Side-chain swaps in a minibinder for a Nocardia carrier domain

The starting design is a helical minibinder of 76 residues that rests its second and third helices against the target, a carrier domain-containing protein from Nocardia. Every structure and binding effect described here is computed, not measured.

Target sequence: MTQSTEIDADIRDAMVDIVAGVLELDAAEISWNGDFREDYDADSLQGIQILAALERRFGIIISPERLPEMVTLASTYALVLEALAEAGGGNGAR

Starting binder sequence: SEEEEELRRRLEEELEELREKARALAERAARRGLPAAELRFRAKERQIEAVQAHLRQHPDTPPEEIERFIRAVRAQ

Backbone model:
Amino acid sequence: MTQSTEIDADIRDAMVDIVAGVLELDAAEISWNGDFREDYDADSLQGIQILAALERRFGIIISPERLPEMVTLASTYALVLEALAEAGGGNGAR
Amino acid sequence: SEEEEELRRRLEEELEELREKARALAERAARRGLPAAELRFRAKERQIEAVQAHLRQHPDTPPEEIERFIRAVRAQ
């Protein structure tokens, strides 16, 4: 079992495009650990926009209660992976 | 201020109109058997609802942030 430090490039690239689009930045301006609010001046409603765009792009649902965890690309990626696993799972009783 | 409060009220009315339109478009897409379009409109409706819920909890949200959101939604 991989203790994954490996980043899925397709998910990363899609996330970067979404976040850059919402924050009106070039993709190259966003670092993996950059703080959306402190480094890129994101407002609260832009966080909601990012969440919605991620849900649409990946066909997932992310509870709005998780918005405070969406601080960086890295923390947001973890949420996307968690939601993807939940969307693909559900065979525990079968 | 009075001006800021009136502007906020107008912006919140605009959000509700956009939400209702997104819902109507989603329902139309569903009736026409267009699941990709329905998904897009449901996502827009959900996004607006999340913003409305946020604004209820944060009455001091600057109107400029609401205006920016409305512009972004209309561009979708």

From the binder's second helix, Val51 and His54 lie against target Leu45 and Ile48, Gln47 meets target Gln49 and Ala52, Ala43 touches target Arg56, and Arg46 forms a salt bridge with target Glu55. From the third helix, Phe69 covers target Leu45 and Gln49, while Arg68 pairs with target Asp43 and touches target Gln46. Binder Glu65 sits by target Leu45 and the like-charged Asp43.

Each step changes the best design so far and is compared with it. Swapped residues always belong to the binder.

Step 1. What happens on swapping Ala43 to Phe, where the alanine touches target Arg56? Prediction: affinity decreases. The ring still meets Arg56, but the binder shifts toward target Ile62 and Pro64. Binder Val51 and His54 lose target Leu45, and binder Gln47 loses target Gln49, which probably costs more than the new contacts return. The starting design stays.

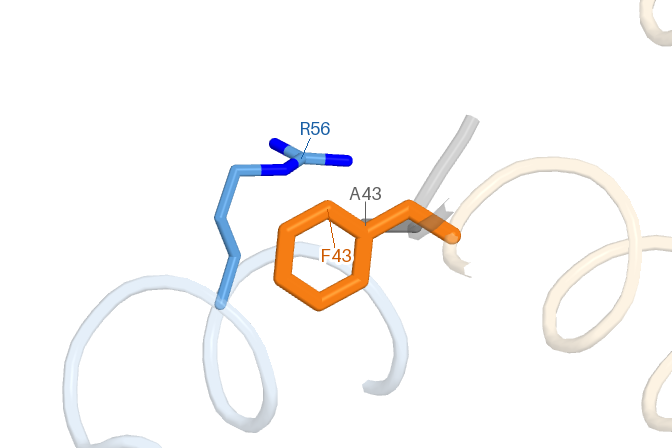
Ala43 to Phe beside target Arg56, with the old side chain gray, the new one orange and target residues blue. Here and below, any dashes link polar atoms that lie close in one sampled model; the text follows the consensus of the predictions, so the two can differ.

Step 2. How does the binder fare with Gln47 to Val, Val51 to Ile and Glu65 to Leu? Gln47 touches target Gln49 and Ala52, Val51 target Leu45 and Ile48, and Glu65 target Asp43 and Leu45. Prediction: the trio comes out far behind and is dropped. No reliable binding arrangement emerges, and the loss cannot be assigned to any one swap.

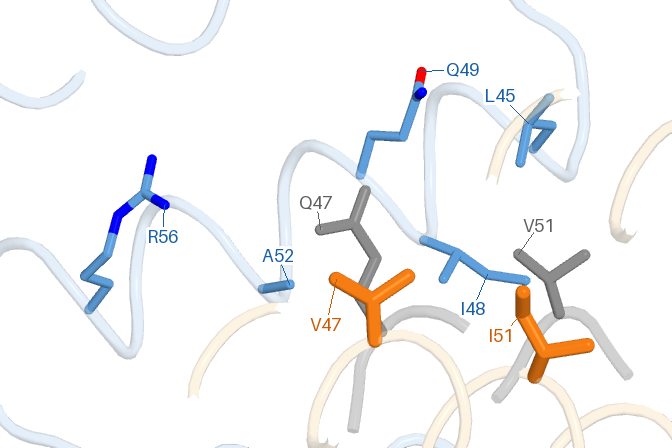
Gln47 to Val and Val51 to Ile, near target Leu45, Ile48, Gln49, Ala52 and Arg56.

Step 3. What does Val51 to Ile do alone, at the contact with target Leu45 and Ile48? Prediction: the binder is expected to bind more weakly, so valine stays. Isoleucine keeps Ile48 but loses Leu45. The binder shifts, with its His54 also leaving target Leu45 while its Arg68 and Ala72 move against that residue. There may be too little room here for an extra carbon.

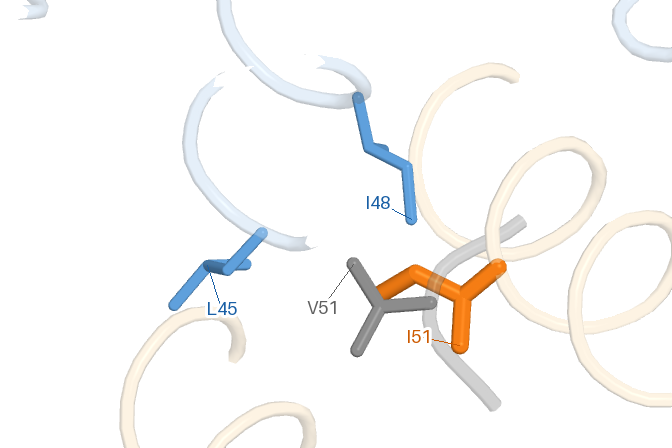
Val51 to Ile, with target Leu45 and Ile48.

Step 4. And Val51 to Met, placing a longer, flexible side chain where valine meets target Leu45 and Ile48? Prediction: affinity decreases sharply, and the swap is discarded. The binder has no dependable placement on the target. Together with the isoleucine result, this suggests that position 51 has little tolerance for added bulk, even when it is hydrophobic.

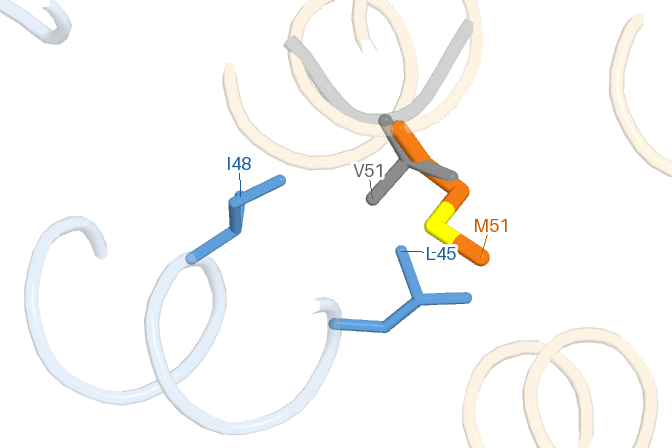
Val51 to Met, laid onto the earlier design's pose beside target Leu45 and Ile48.

Step 5. What follows from Ala50 to Leu, where the alanine only grazes target Ile48? Prediction: the modelled interface improves. Leucine rests against target Ile48 and reaches target Pro64, probably covering hydrophobic surface that a methyl group leaves open. Neighboring positions on a helix point in different directions, which may be why 50 accepts bulk that 51 does not. The Leu50 variant becomes the best design so far.

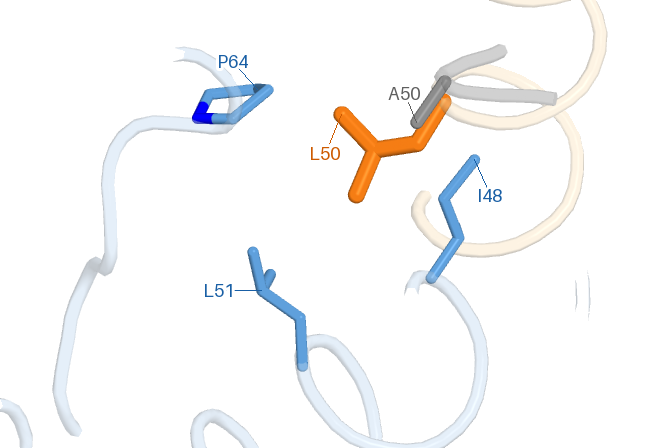
Ala50 to Leu, with target Ile48, Leu51 and Pro64.

Step 6. What is the effect of Ala43 to Val, Ile66 to Asn and Ala72 to Leu together? Ala43 contacts target Arg56, while Ile66 and Ala72 just brush target Leu45 and Gln49, respectively. Prediction: the combination is expected to hurt badly and is set aside. It yields no trustworthy complex. A polar residue at 66 could disturb the binder's own packing, but these swaps are not tested separately.

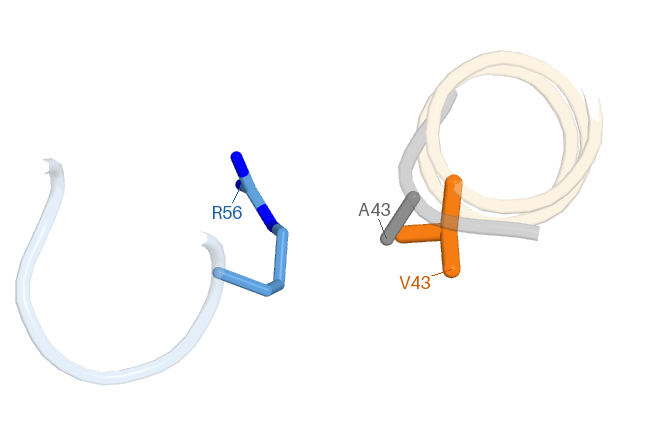
Ala43 to Val, with target Arg56.

Step 7. How does Phe69 to Tyr play out, adding a hydroxyl to the ring that covers target Leu45 and Gln49? Prediction: binding is much weaker, and phenylalanine stays. Tyrosine holds Leu45 but loses Gln49. Binder Leu50 gains target Leu51 and Ala52, yet binder Val51 and His54 leave target Leu45, and binder Ala43 leaves target Arg56. The hydroxyl may be hard to accommodate without rearranging the interface.

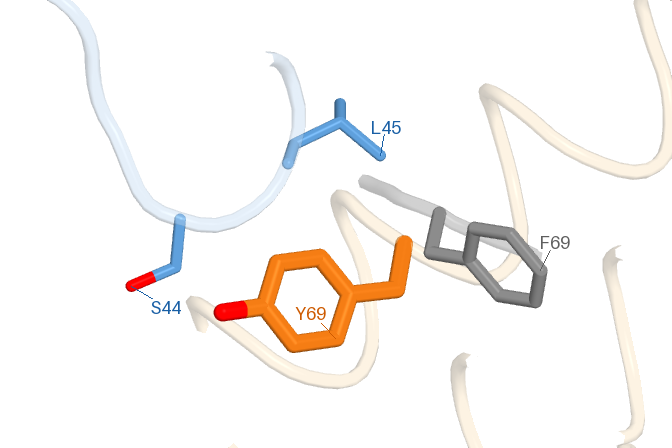
Tyr69 in place of Phe, with the old binder laid onto the new pose near target Ser44 and Leu45.

Step 8. What about His54 to Leu, where the histidine lies against target Leu45 and Ile48? Prediction: the modelled interface deteriorates greatly, so His54 is retained. Leucine touches target Ser44 and Ile48 but misses Leu45. A flat ring with polar nitrogens may suit this spot, where hydrophobic residues border a serine, better than a branched hydrocarbon does.

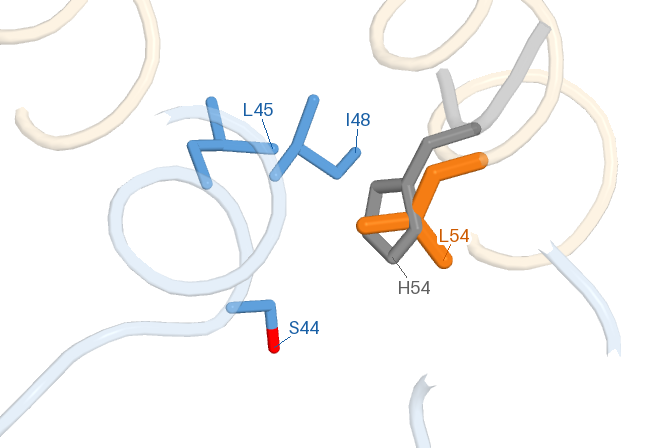
His54 to Leu, with target Ser44, Leu45 and Ile48.

Step 9. What comes of Phe69 to Trp, a larger aromatic where phenylalanine meets target Leu45 and Gln49? Prediction: the variant comes out far behind and is not kept. No convincing bound position is found. The double ring is plausibly too large for the space, and aromatic character alone appears insufficient.

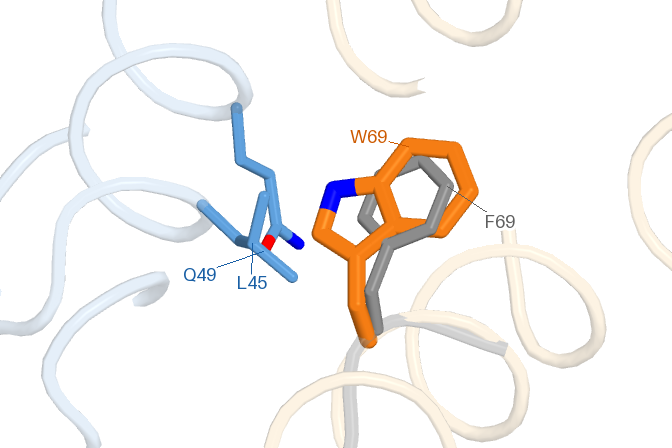
Phe69 to Trp, with target Leu45 and Gln49.

Step 10. What if Phe69 to Trp comes with Leu39 to Ile and Glu65 to Asp? Phe69 covers target Leu45 and Gln49, Leu39 skims target Arg56, and Glu65 lies against the like-charged target Asp43. Prediction: affinity decreases steeply, and all three are dropped. The placement is again uncertain. Tryptophan alone has a similar effect, so this says little about the other swaps, beyond their not compensating for it.

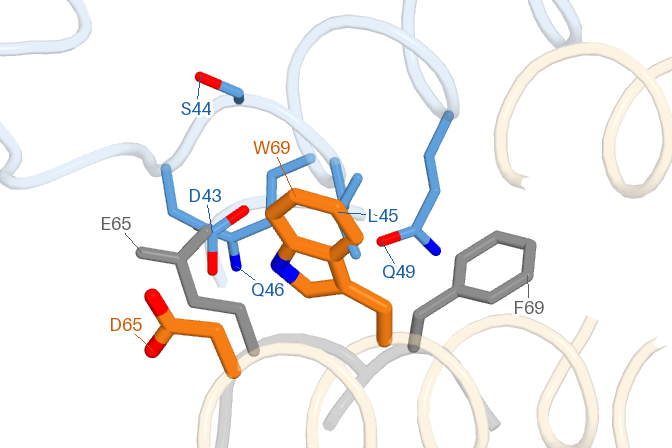
Phe69 to Trp and Glu65 to Asp, laid onto the earlier design's pose near target Asp43, Ser44, Leu45, Gln46 and Gln49.

Step 11. Where do Arg40 to Ala, Glu65 to Trp and Phe69 to Val lead? Arg40 grazes target Arg56, Glu65 adjoins target Asp43, and Phe69 spans target Leu45 and Gln49. Prediction: the binder is expected to bind far more weakly, and the set is rejected. Ala40 makes no lasting contact. Trp65 hydrogen-bonds to target Ser44 and touches target Leu45 and Ile48, while Val69 keeps only Leu45. Binder Val51 and His54 lose target Leu45, a possible cost that cannot be traced to one swap.

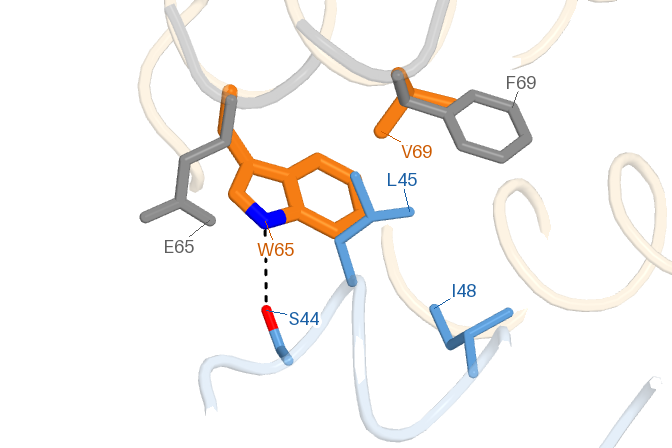
Glu65 to Trp and Phe69 to Val, with the old binder laid onto the new pose near target Ser44, Leu45 and Ile48.

Step 12. How does Phe69 to Met compare, with a flexible chain replacing the ring on target Leu45 and Gln49? Prediction: the swap is expected to hurt, and Phe69 remains. Methionine keeps Leu45 but not Gln49. As with tyrosine, binder Leu50 gains target Leu51 and Ala52 while binder Val51 and His54 lose target Leu45. Phenylalanine's particular size and shape seem to support the surrounding contacts.

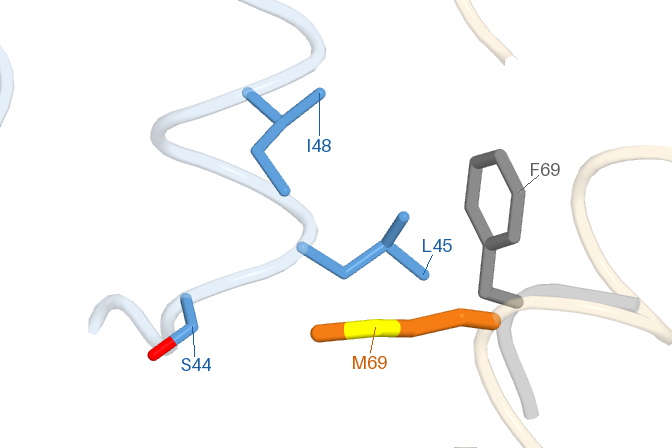
Phe69 to Met, with the old binder laid onto the new pose near target Ser44, Leu45 and Ile48.

Step 13. What does Ala43 to Phe do now that the binder carries Leu50, with the alanine still touching target Arg56? Prediction: affinity increases greatly. The ring lies across target Ala52, Ala53 and Arg56, although binder Leu50 gives up target Pro64. Small alanines leave a surface that a flat ring can cover. The same swap comes out behind in step 1, so Leu50 probably helps hold the helix where the ring can fit. Phe43 joins Leu50 in the best design so far.

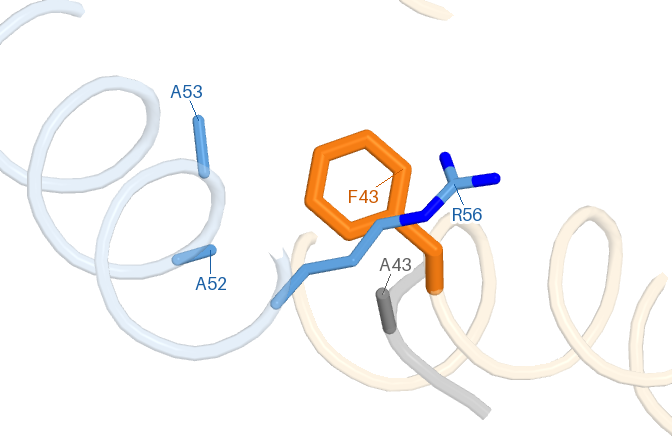
Ala43 to Phe, with target Ala52, Ala53 and Arg56.

Step 14. What results from Arg46 to Lys, which keeps the positive charge at the salt bridge with target Glu55? Prediction: the lysine variant comes out far behind, so arginine stays. Lysine still forms the salt bridge, and the contacts do not explain the loss. Arginine's longer reach and broader hydrogen-bonding group may matter.

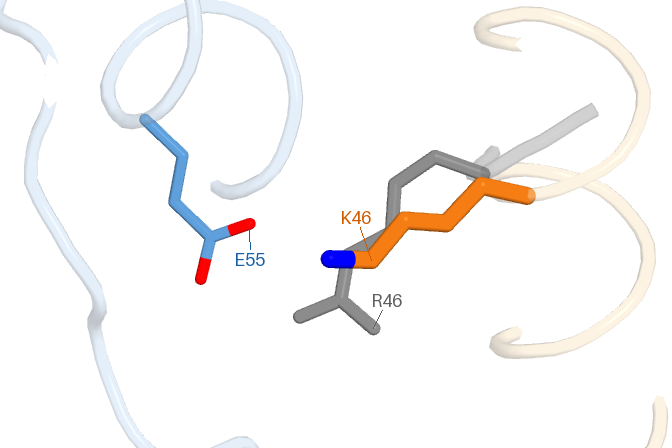
Arg46 to Lys, with target Glu55.

Step 15. What about Gln47 to Phe, where the glutamine now only brushes target Ile48, Gln49 and Ala52? Prediction: affinity is about the same, and the swap is not adopted. The ring settles against those residues, and as the binder shifts, its Arg46 hydrogen-bonds to the backbone of target Ile62. However, binder Phe43 loses target Ala52 and Ala53, and binder Leu50 trades target Ile48 for Leu51 and Ala52. Gains and losses seem to cancel.

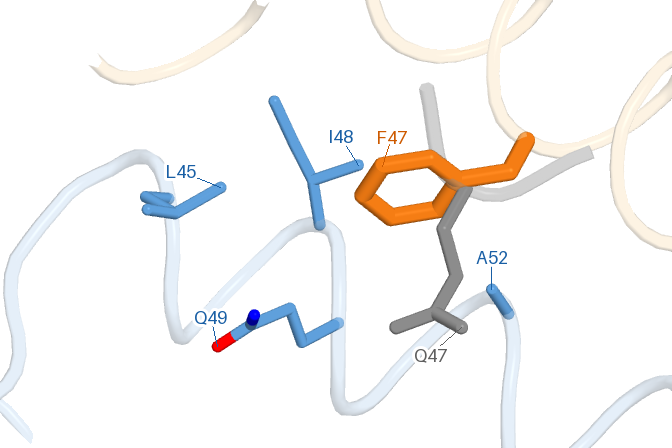
Gln47 to Phe, with target Leu45, Ile48, Gln49 and Ala52.

Step 16. What is the effect of Glu65 to Asn, removing the negative charge from a residue that touches target Asp43 and Leu45? Prediction: the modelled interface is about as good as before, and Glu65 stays. Asparagine keeps both contacts, and binder His54 gains a hydrogen bond to target Ser44. The like-charge pairing may cost little, perhaps because binder Arg68 also sits beside target Asp43.

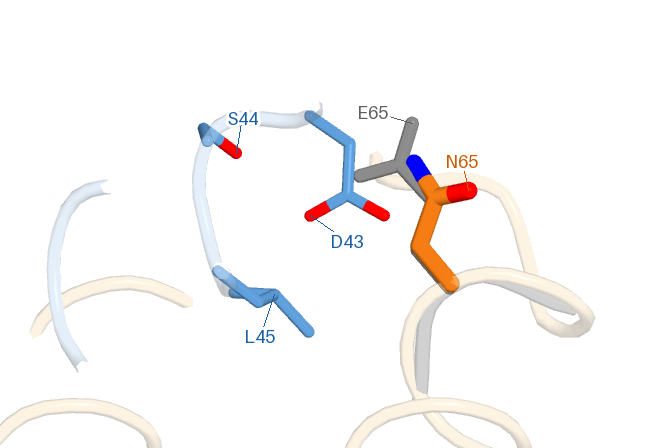
Glu65 to Asn, with target Asp43, Ser44 and Leu45.

Step 17. How do Leu39 to Asp, Val51 to Gly and Thr61 to Ile fare together? Leu39 and the loop residue Thr61 have no lasting target contact, while Val51 rests on target Leu45 and Ile48. Prediction: the binder is expected to bind more tightly, and all three swaps enter the best design so far. Asp39 forms a salt bridge with target Arg56. Gly51 only skims its old partners, and Ile61 brushes target Ser44 and Leu45. Binder Gln47 and Leu50 settle on target Ala52, and binder His54 hydrogen-bonds to target Ser44, while binder Glu65 leaves target Leu45. The charge pair and the room freed at 51 could both contribute, but neither is tested alone.

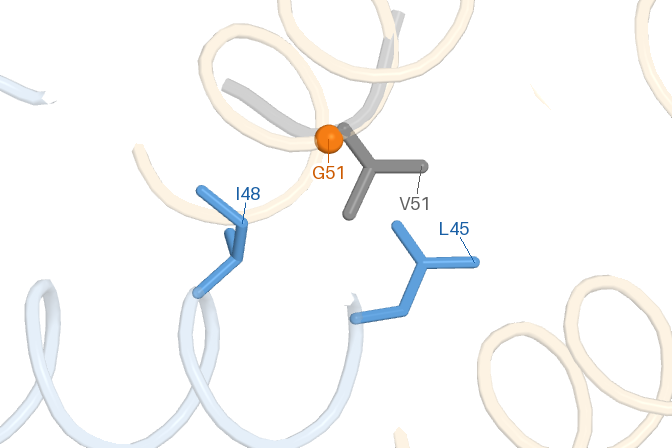
Val51 to Gly, with target Leu45 and Ile48.

Step 18. What happens with Phe43 to Tyr, Gln47 to Asn and Ala72 to Gly? Phe43 covers target Ala52, Ala53 and Arg56, Gln47 meets target Gln49 and Ala52, and Ala72 grazes target Gln49. Prediction: the modelled interface deteriorates, and the set is dropped. Tyr43 and Gly72 keep the old contacts, but Asn47 loses Gln49, and binder Arg68 loses its hydrogen bond to target Gln46. Those losses, or another glycine loosening a helix, might be responsible; the individual effects are unknown.

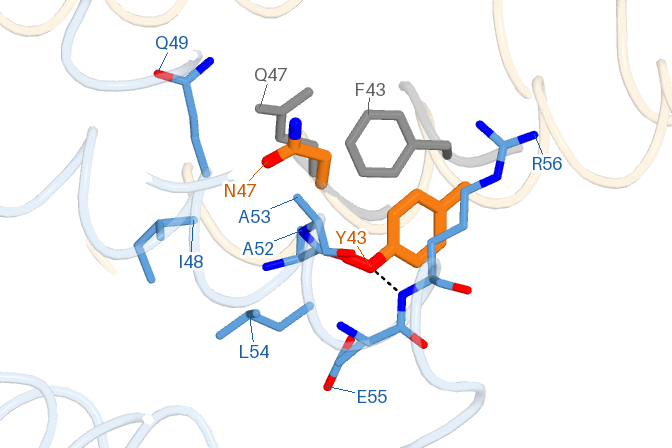
Phe43 to Tyr and Gln47 to Asn, near target Ile48, Gln49, Ala52, Ala53, Glu55 and Arg56.

Step 19. And Gln47 to Thr alone, where the glutamine touches target Gln49 and Ala52? Prediction: affinity is essentially unchanged, so Gln47 stays. Threonine keeps Ala52 and loses Gln49, while binder Phe69 gains target Ile48. As with phenylalanine at 47, the interface seems able to compensate.

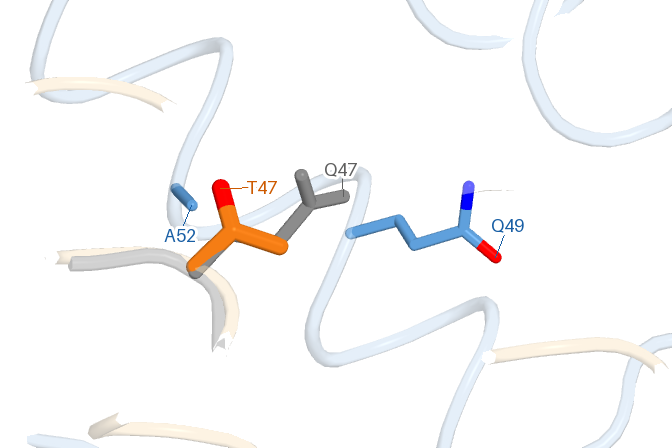
Gln47 to Thr, with target Gln49 and Ala52.

The best design overall is the one from step 17, predicted to bind much more tightly than the start and modelled with a confident interface. It carries Leu39 to Asp, Ala43 to Phe, Ala50 to Leu, Val51 to Gly and Thr61 to Ile.

Final binder sequence: SEEEEELRRRLEEELEELREKARALAERAARRGLPAAEDRFRFKERQIELGQAHLRQHPDIPPEEIERFIRAVRAQ

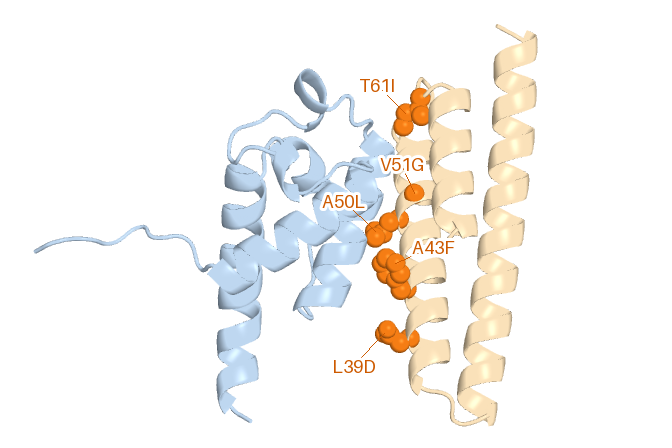
The whole final complex, with the target pale blue, the binder pale orange and side chains that differ from the start as orange spheres.

For this target, the predictions favor close-fitting cover of the helical surface from Leu45 to Arg56, flanked by complementary charges. Target Leu45 is covered by binder His54, Leu55 and Phe69. The predictions prefer histidine to leucine at 54, where it can also hydrogen-bond to target Ser44, and phenylalanine to tyrosine, tryptophan or methionine at 69. Around target Ala52 and Ala53, they favor binder Leu50 together with Phe43, whose ring is expected to help only once the leucine is present.

Among the charged contacts, the predictions strongly favor arginine over lysine at binder position 46, facing target Glu55. The final model also pairs binder Arg68 with target Asp43 and binder Asp39 with target Arg56, though neither pair's contribution is isolated. Binder positions 47 and 65 appear more forgiving. The predictions argue for keeping position 51 small, and against swaps that pull binder His54 away from target Leu45, even when they add contacts elsewhere.